Biochemist: A phenylalanine on a target loop marks this site, beside a run of strands and across from a helix. The target is an N-acetyltransferase domain-containing protein from Halobacteriovorax, and the binder is a 94-residue minibinder.

Target sequence: MIIKSLVLGEVSAENLEHLQELDESYFPFPWSEQLWERARLNKDYFAFFDPQCHGFAIFLLSPLDKLAHLTKIVVNPKFRKKGYGAAILNASHSHFRVLGIERCILEVEVGNRSAIALYERHDYKKIHLKKNFYSNGADAHIMEKHL

Starting binder: SEEEKRRIVRRLFEEVKEEVERGSKEALLPVFELLDLALEFSEEIFFEAYEGILSFFLEEGLGSYEYFFSLYVNAGRDEERLFEIYDKVEEEAR

Structure prediction before any mutation:
């Protein structure tokens, strides 16, 4: 499976529109238009997605800290269980190893069993529980992977 | 009391600063604990602590300041206020 790796500001307008549609449709807390625009101006935001935009992830890099933050990962429900999430994570981790990144970090709702299982299969480990983290009152695990 | 809550948060913040000054570039867990407690106390105390953390990390050259902004935007928190403080901190650093 081919996964594109781009600085977010380098993503074409057509592909960006597809990513924004996935975000709005399927992510619990979609980014506003303003946030998308700000993120595109920041060279430390990276996008990983398949050429047909069936799934994507956005990472924010903190290069001085050698850290990558998975801000969101979305797979269109019609294409779940076909390996898009795993492919996106594998491609991003390989890319970050080349860049000298040492750690990836993420937040996941405690009840999101499928996402947690995916992250654990990719060697993420729970390091902290943030109670009442989400604005809807849900708790989050903070998970970390050493690359 | 409100003042007592702020005093506790400021003490935790000083501990974060001391850890960073000792050369610990991985002070994420202490910051998580600080911001969790601040948020538990009140939204206003949270935003004060958030601004302080962003300022300190930016001043120290720790790219993680942008991570804390991203973290709470993704939590569905008050995006407009998170942006306002982020912009203020960056402007003051120039």
């Amino acid at each position: 499976m081919i996964i594109k790796s781009l600085v977010l500001g380098e993503v074409s307008a057509e592909n960006l529109e597809h990513l924004q549609e996935l975000d709005e449709s399927y992510f619990p807390f979609p980014w506003s238009e303003q946030l998308w625009e700000r993120a595109r101006l920041n060279k430390d935001y990276f996008a990983f997605f398949d050429p047909q935009c069936h799934g994507f992830a956005i990472f924010l890099l903190s290069p001085l800290d050698k850290l990558a933050h998975l801000t969101k990962i979305v797979v269109n429900p019609k294409f779940r269980k076909k390996g898009y999430g795993a492919a996106i994570l594998n491609a991003s981790h390989s890319h970050f190893r080349v860049l000298g990144i040492e750690r990836c970090i993420l937040e996941v709702e405690v009840g999101n069993r499928s996402a947690i299982a995916l992250y654990e299969r990719h060697d993420y480990k729970k390091i902290h529980l943030k109670k009442n983290f989400y604005s809807n009152g849900a708790d989050a695990h903070i998970m970390e992977k050493h690359l | 009391s409100e003042e007592e809550k702020r005093r506790i948060v400021r003490r935790l913040f000083e501990e974060v600063k001391e850890e960073v000054e000792r050369g610990s570039k991985e002070a994420l867990l202490p910051v998580f604990e600080l911001l969790d407690l601040a948020l538990e106390f009140s939204e206003e105390i949270f935003f004060e602590a958030y601004e302080g953390i962003l300022s300190f990390f930016l001043e120290e050259g720790l790219g993680s300041y942008e991570y804390f902004f991203s973290l709470y935007v993704n939590a569905g928190r008050d995006e407009e206020r998170l942006f306002e403080i982020y912009d203020k901190v960056e402007e003051e650093a120039r």

How do they meet?

Structural biologist: The binder's fourth helix lies against that residue, target Phe133, and the strand bearing His69. Its second helix meets target His128 and Lys130, and its fifth meets the target helix carrying Gln34, Leu35 and Arg38. All structures and binding effects here are computed estimates, untested by experiment.

Biochemist: With the starting binder as the reference, what comes of Leu71 to Ile plus Arg77 to Lys?

Structural biologist: The pair is predicted to strengthen binding. In the fourth helix, Ile71 keeps leucine's contacts with target Glu107 and Phe133 and also reaches His69. In the following loop, Lys77 retains a hydrogen bond to the target backbone at Asn132, drops the one at Phe133, and rests against Ser135. Isoleucine's branching may fit better, but neither mutation is isolated. Both enter the reference.

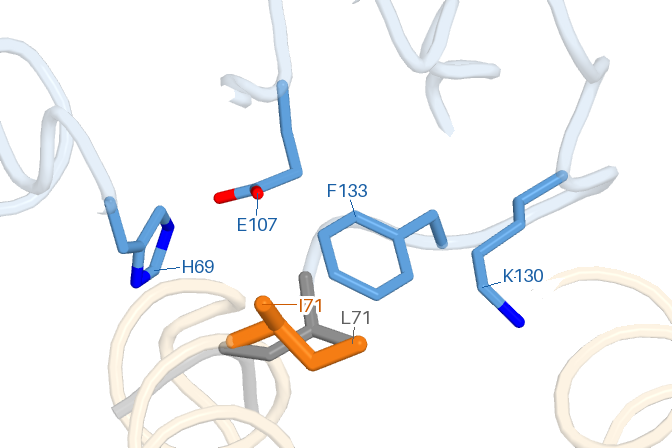
Leu71 to Ile, with the old side chain gray, the new one orange, and target His69, Glu107, Lys130 and Phe133 blue. Dashes in these pictures mark polar contacts in a single prediction; the description keeps to bonds found in a majority of the models.

Biochemist: What about Leu62 to Gly with Ser64 to Leu?

Structural biologist: Predicted affinity rises, and both carry forward. Binder loop position 62 only grazes the target either way. At the start of the fourth helix, the binder's new Leu64 lies against target Asp65, replacing serine's hydrogen bonds. Leucine may cover more surface, or glycine may relax the loop.

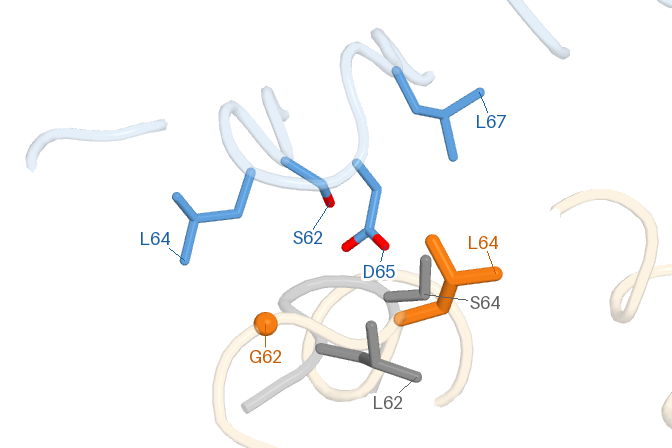
Ser64 to Leu and Leu62 to Gly, with target Ser62, Leu64, Asp65 and Leu67.

Biochemist: How does the binder fare with Leu29 to Phe and Leu64 to Phe?

Structural biologist: It comes out far behind in the prediction, so the reference stays. In the second helix, binder Phe29 adds target Ile127 to its His128 contact, while Phe64 adds target Leu67 and a backbone hydrogen bond to Asp65. However, binder Asp36 loses its hydrogen bond to target His128, and Lys77 lets go of target Asn132 and Ser135. The rings may shift how the binder sits.

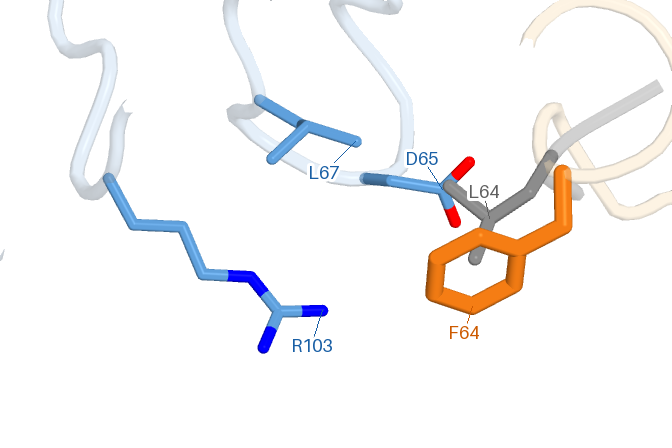
Leu64 to Phe, with target Asp65, Leu67 and Arg103.

Biochemist: And Val73 to Phe alone, in the fourth helix?

Structural biologist: That design is expected to be a weaker binder. Either side chain touches target Leu35, so the ring finds no new partner. Binder Tyr67 and Asn74 gain hydrogen bonds, but Tyr72 and Lys77 lose theirs to target Lys130 and Asn132. I infer that a compact side chain fits more easily here.

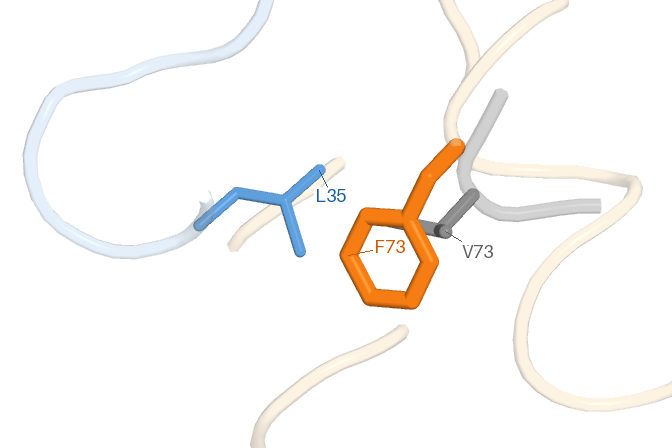
Val73 to Phe, beside target Leu35.

Biochemist: What happens with Lys25 to Arg and Tyr72 to Arg?

Structural biologist: Computed binding goes down. On a binder loop, Arg25 keeps its backbone hydrogen bond to target Arg103 and adds a salt bridge to Asp65. Binder Tyr72 hydrogen-bonds to target Lys130 and leans on Phe133, whereas Arg72 finds no lasting partner. Losing the tyrosine probably outweighs the new charge pair.

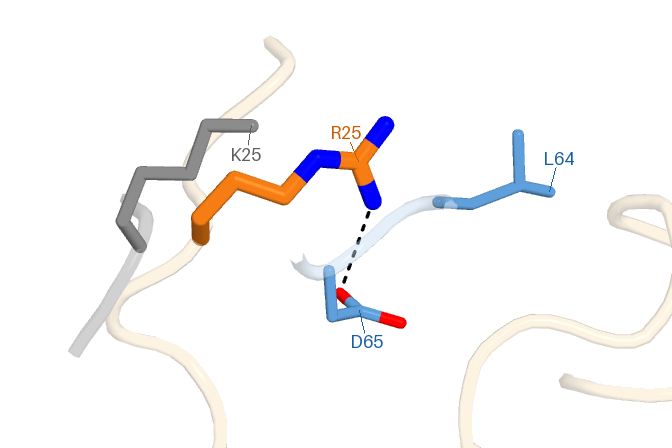
Lys25 to Arg, with target Leu64 and Asp65.

Biochemist: Suppose the mutations are Ile71 to Arg and Phe83 to Ile.

Structural biologist: Predicted affinity falls sharply. Binder Arg71 forms a salt bridge with target Glu107, but also brings its positive charge near Lys130. In the fifth helix, Ile83 scarcely reaches target Gln34, Leu35 and Arg38, which the phenylalanine covers. Repulsion, lost packing or both could be responsible.

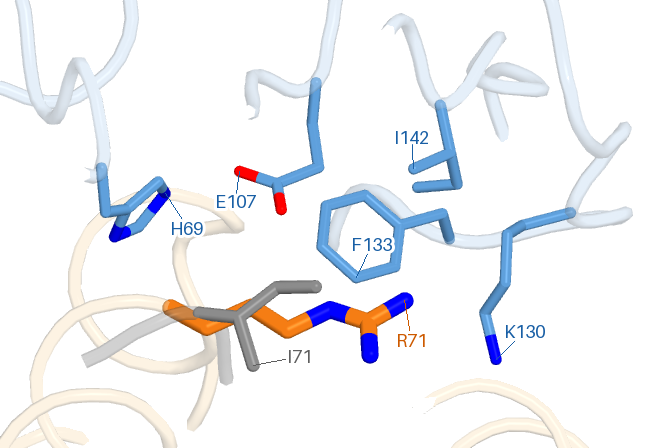
Ile71 to Arg, with target His69, Glu107, Lys130, Phe133 and Ile142.

Biochemist: How about Leu29 to Gly with Val73 to Met?

Structural biologist: Together they are predicted to weaken binding greatly. Binder Gly29 has no side chain to lay against target His128, and glycine also tends to destabilize helices. Met73 still meets only target Leu35 and, as with Phe73, binder Lys77 loses its hold on target Asn132 and Ser135. Either mutation could contribute.

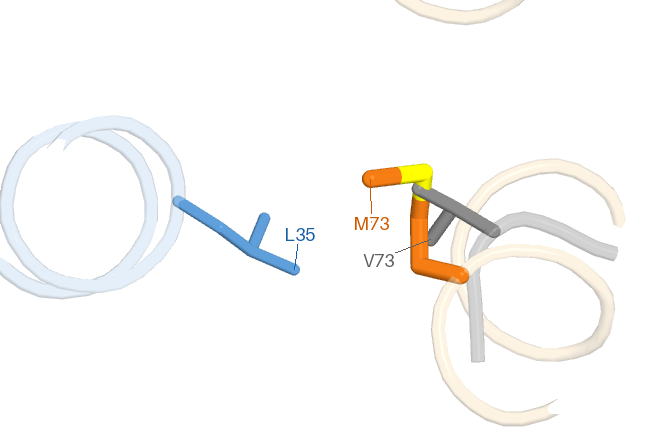
Val73 to Met, beside target Leu35.

Biochemist: What do Gly61 to Met and Glu66 to Ser do?

Structural biologist: Computed binding goes down a long way. Binder loop position 61 only brushes target Leu64, before and after. In the fourth helix, Glu66 rests on target Leu60, which the shorter serine hardly reaches. That modest change doesn't explain so large a drop; perhaps the loop needs glycine's flexibility.

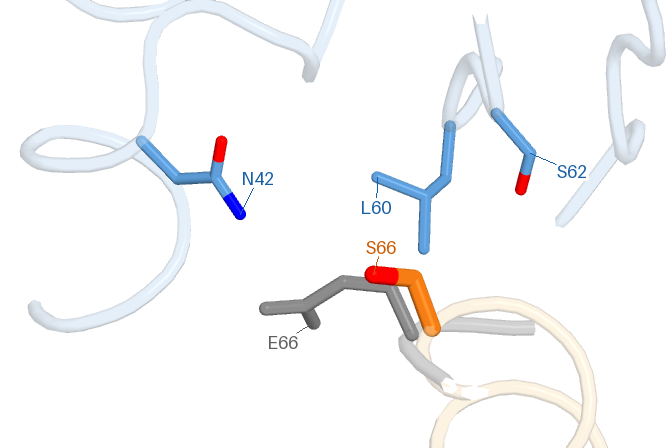
Glu66 to Ser, with target Asn42, Leu60 and Ser62.

Biochemist: And Lys77 to Ala together with Phe83 to Asn?

Structural biologist: This is expected to be a much weaker binder. Ala77 gives up lysine's hydrogen bonds to the target backbone at Asn132 and Phe133. Binder Asn83 hydrogen-bonds to target Arg38 but loses the ring's broad contact with that helix. The new bond seems poor compensation for loosening both patches.

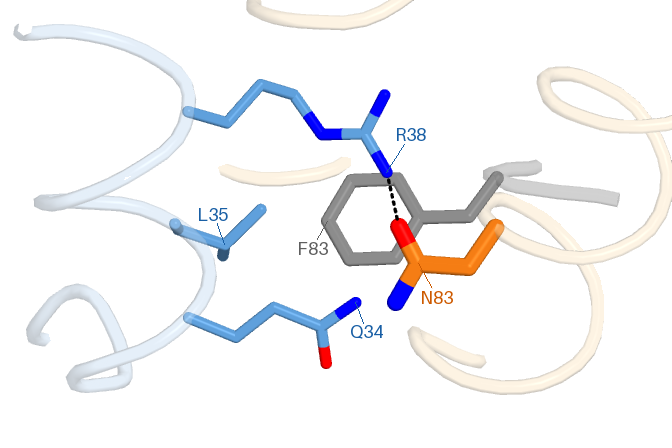
Phe83 to Asn, with target Gln34, Leu35 and Arg38.

Biochemist: What is the effect of Ser70 to Pro?

Structural biologist: Predicted affinity falls steeply. Serine's hydrogen bond to target His69 gives way to proline's contact with target Thr71. Proline has neither a hydroxyl nor a backbone amide hydrogen, so besides removing that bond, it may distort the fourth helix in the middle of the interface.

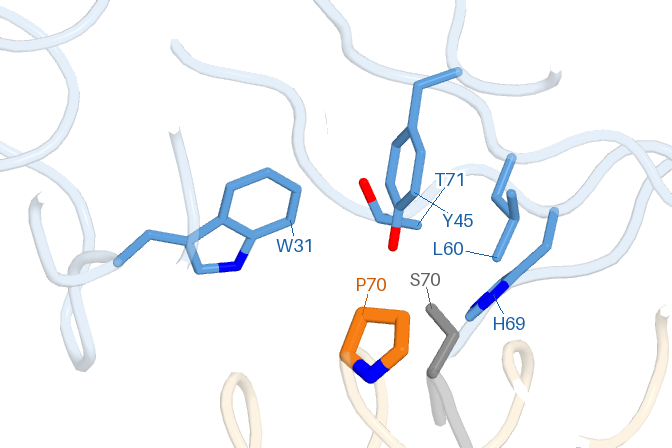
Ser70 to Pro, with target Trp31, Tyr45, Leu60, His69 and Thr71.

Biochemist: In the fifth helix, what about Glu79 to Phe and Asp87 to Asn?

Structural biologist: The design comes out behind in the prediction. Binder Phe79 trades a hydrogen bond with target Ser32 for nonpolar contact with Leu35, which binder Phe83 no longer covers. Neutral Asn87 cannot keep aspartate's salt bridge to target Arg38. The acidic side chains may suit these polar partners better.

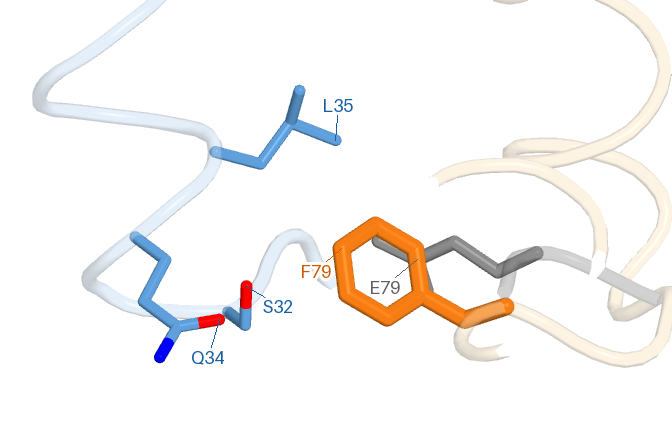
Glu79 to Phe, with target Ser32, Gln34 and Leu35.

Biochemist: And at the same positions, Glu79 to Tyr and Asp87 to Ser?

Structural biologist: These are predicted to weaken binding substantially against the reference. Binder Tyr79 likewise exchanges target Ser32 for Leu35, and Ser87 loses touch with target Arg38 altogether. Binder Ile71 also slips off target Phe133. Since both designs replace both acids, I can't say which acid matters more.

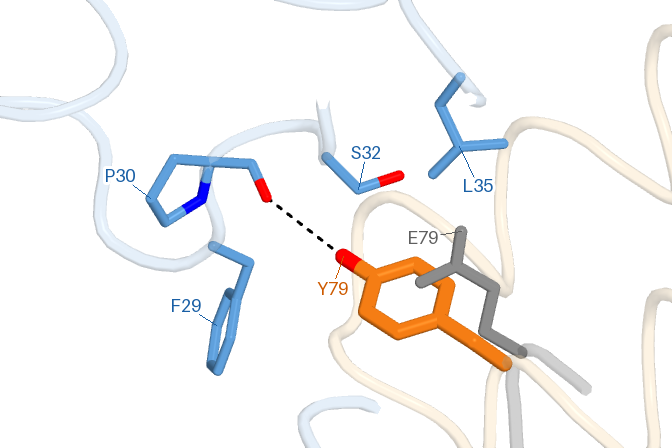
Glu79 to Tyr, with target Phe29, Pro30, Ser32 and Leu35.

Biochemist: How does Phe32 to Tyr do, in the second helix?

Structural biologist: Computed binding is essentially unchanged, and the reference keeps phenylalanine. Binder Tyr32 still sits against target His128 and Ile142, but swaps packing with Ile105 and Lys130 for a backbone hydrogen bond to Lys130. The gains and losses appear to cancel.

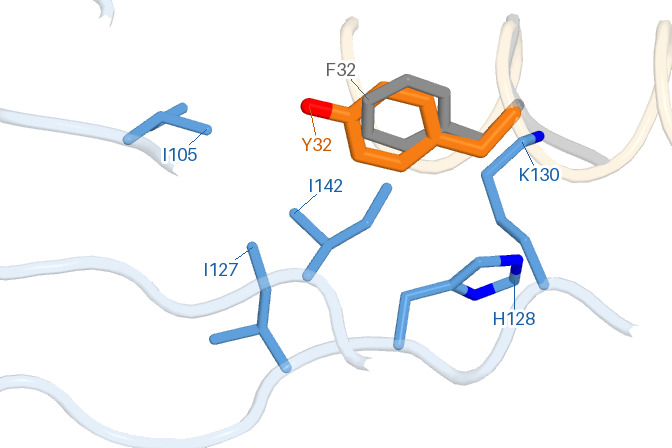
Phe32 to Tyr, with target Ile105, Ile127, His128, Lys130 and Ile142.

Biochemist: What follows from binder Leu64 to Tyr with Phe83 to Met?

Structural biologist: Predicted affinity falls. Tyr64 keeps its contact with target Asp65, reaches Leu67 and hydrogen-bonds to Arg103. Binder Met83 holds on to target Gln34 but not Leu35 or Arg38. A flexible chain may be a poor substitute for the flat ring, although extra bulk at binder position 64 could also hurt.

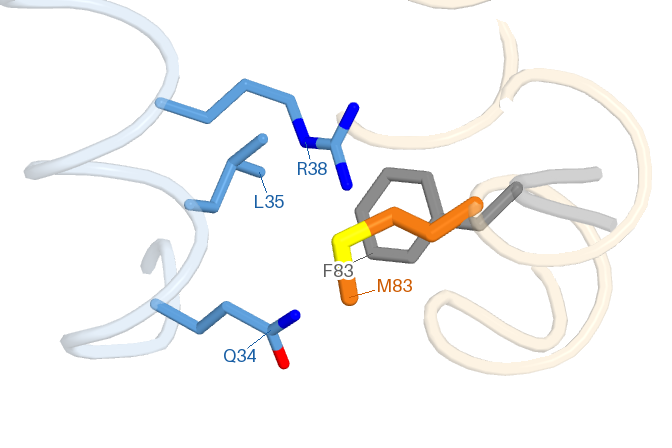
Phe83 to Met, with target Gln34, Leu35 and Arg38.

Biochemist: Consider Gly76 to His and Glu79 to Thr.

Structural biologist: That is expected to be a weaker binder. In the loop after the fourth helix, Gly76 only skims target Ser135, whereas histidine lies against target Phe29 and hydrogen-bonds to its backbone. Binder Thr79 loses the bond to target Ser32, probably for lack of reach. That loss, or a less flexible loop, may outweigh the gain.

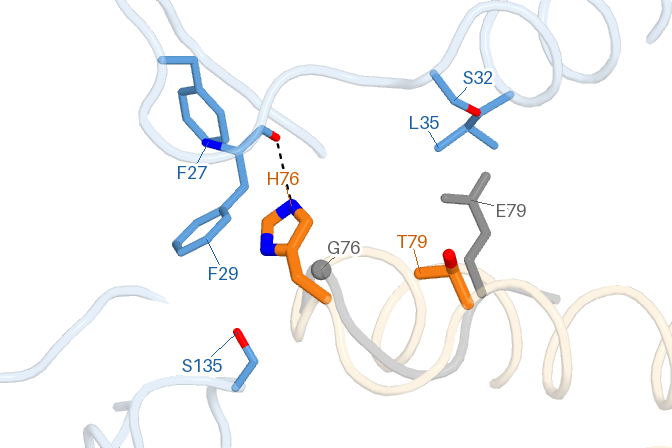
Gly76 to His and Glu79 to Thr, with target Phe27, Phe29, Ser32, Leu35 and Ser135.

Biochemist: What about Tyr67 to Phe, in the fourth helix?

Structural biologist: It comes out ahead in the prediction and becomes the reference. The ring touches target Leu67, His69 and Ile105 as before. Nearby, binder Ile71 picks up target His69, and Asn74 bonds to the backbone of target Thr71. Tyrosine's hydroxyl has no steady partner in the previous reference, so removing it may spare the cost of burying a polar group.

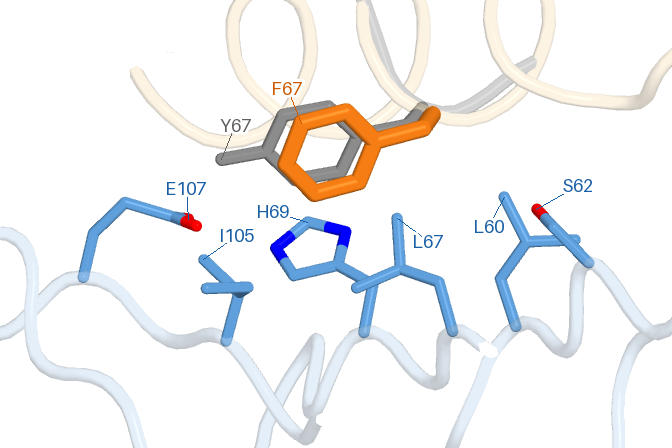
Tyr67 to Phe, with target Leu60, Ser62, Leu67, His69, Ile105 and Glu107.

Biochemist: And Phe83 to Gln on its own?

Structural biologist: Computed binding goes down, so phenylalanine stays. Glutamine makes only glancing contact with target Gln34, Leu35 and Arg38. Binder Phe69 now meets target Leu35 and Arg38, apparently without making up the difference. This isolates position 83 and suggests that the ring's broad face matters, consistent with the isoleucine, asparagine and methionine designs.

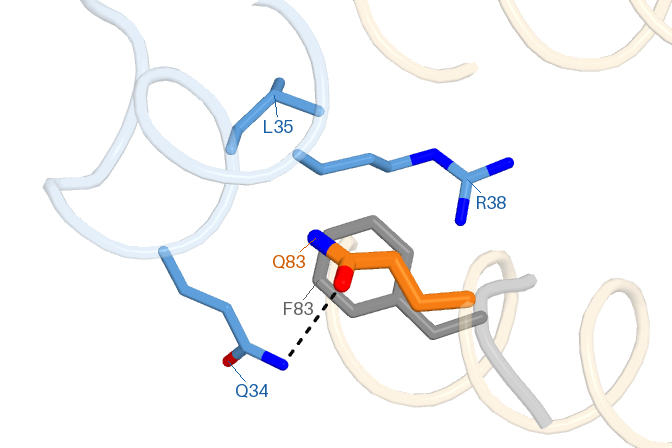
Phe83 to Gln, with target Gln34, Leu35 and Arg38.

Biochemist: Which design is best overall?

Structural biologist: The one combining Leu62 to Gly, Ser64 to Leu, Tyr67 to Phe, Leu71 to Ile and Arg77 to Lys. It is expected to be a much stronger binder than the start, and its interface is predicted with confidence.

Its sequence: SEEEKRRIVRRLFEEVKEEVERGSKEALLPVFELLDLALEFSEEIFFEAYEGILSFFLEEGGGLYEFFFSIYVNAGKDEERLFEIYDKVEEEAR

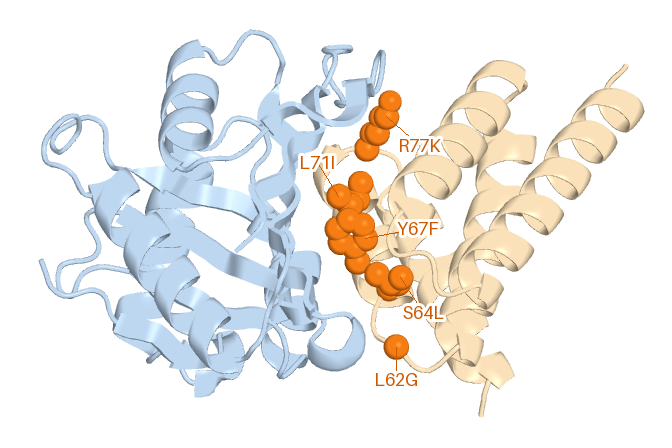
The final complex, with the target pale blue, the binder pale orange, and side chains that differ from the start as orange spheres.

Biochemist: So what does this target want from a binder?

Structural biologist: The predictions favor phenylalanine at binder position 67, against target Leu67, His69 and Ile105, and at 83, across target Gln34, Leu35 and Arg38. Single mutations also support compact Val73 beside target Leu35 and Ser70 bonded to target His69, while binder position 32 accepts phenylalanine or tyrosine.

Paired mutations give less certain support to binder Ile71 and Tyr72 around target Phe133, and to Lys77 on that loop's backbone. The same goes for binder Leu29 and Leu64 against target His128 and Asp65, and for acidic Glu79 and Asp87 facing target Ser32 and Arg38.

The predictions argue against proline at binder position 70, extra bulk at 73 and losing the ring at 83, and more tentatively against arginine at 71 or 72 and aromatics at 64 or 79. They tend not to reward a new contact that comes at the expense of established ones.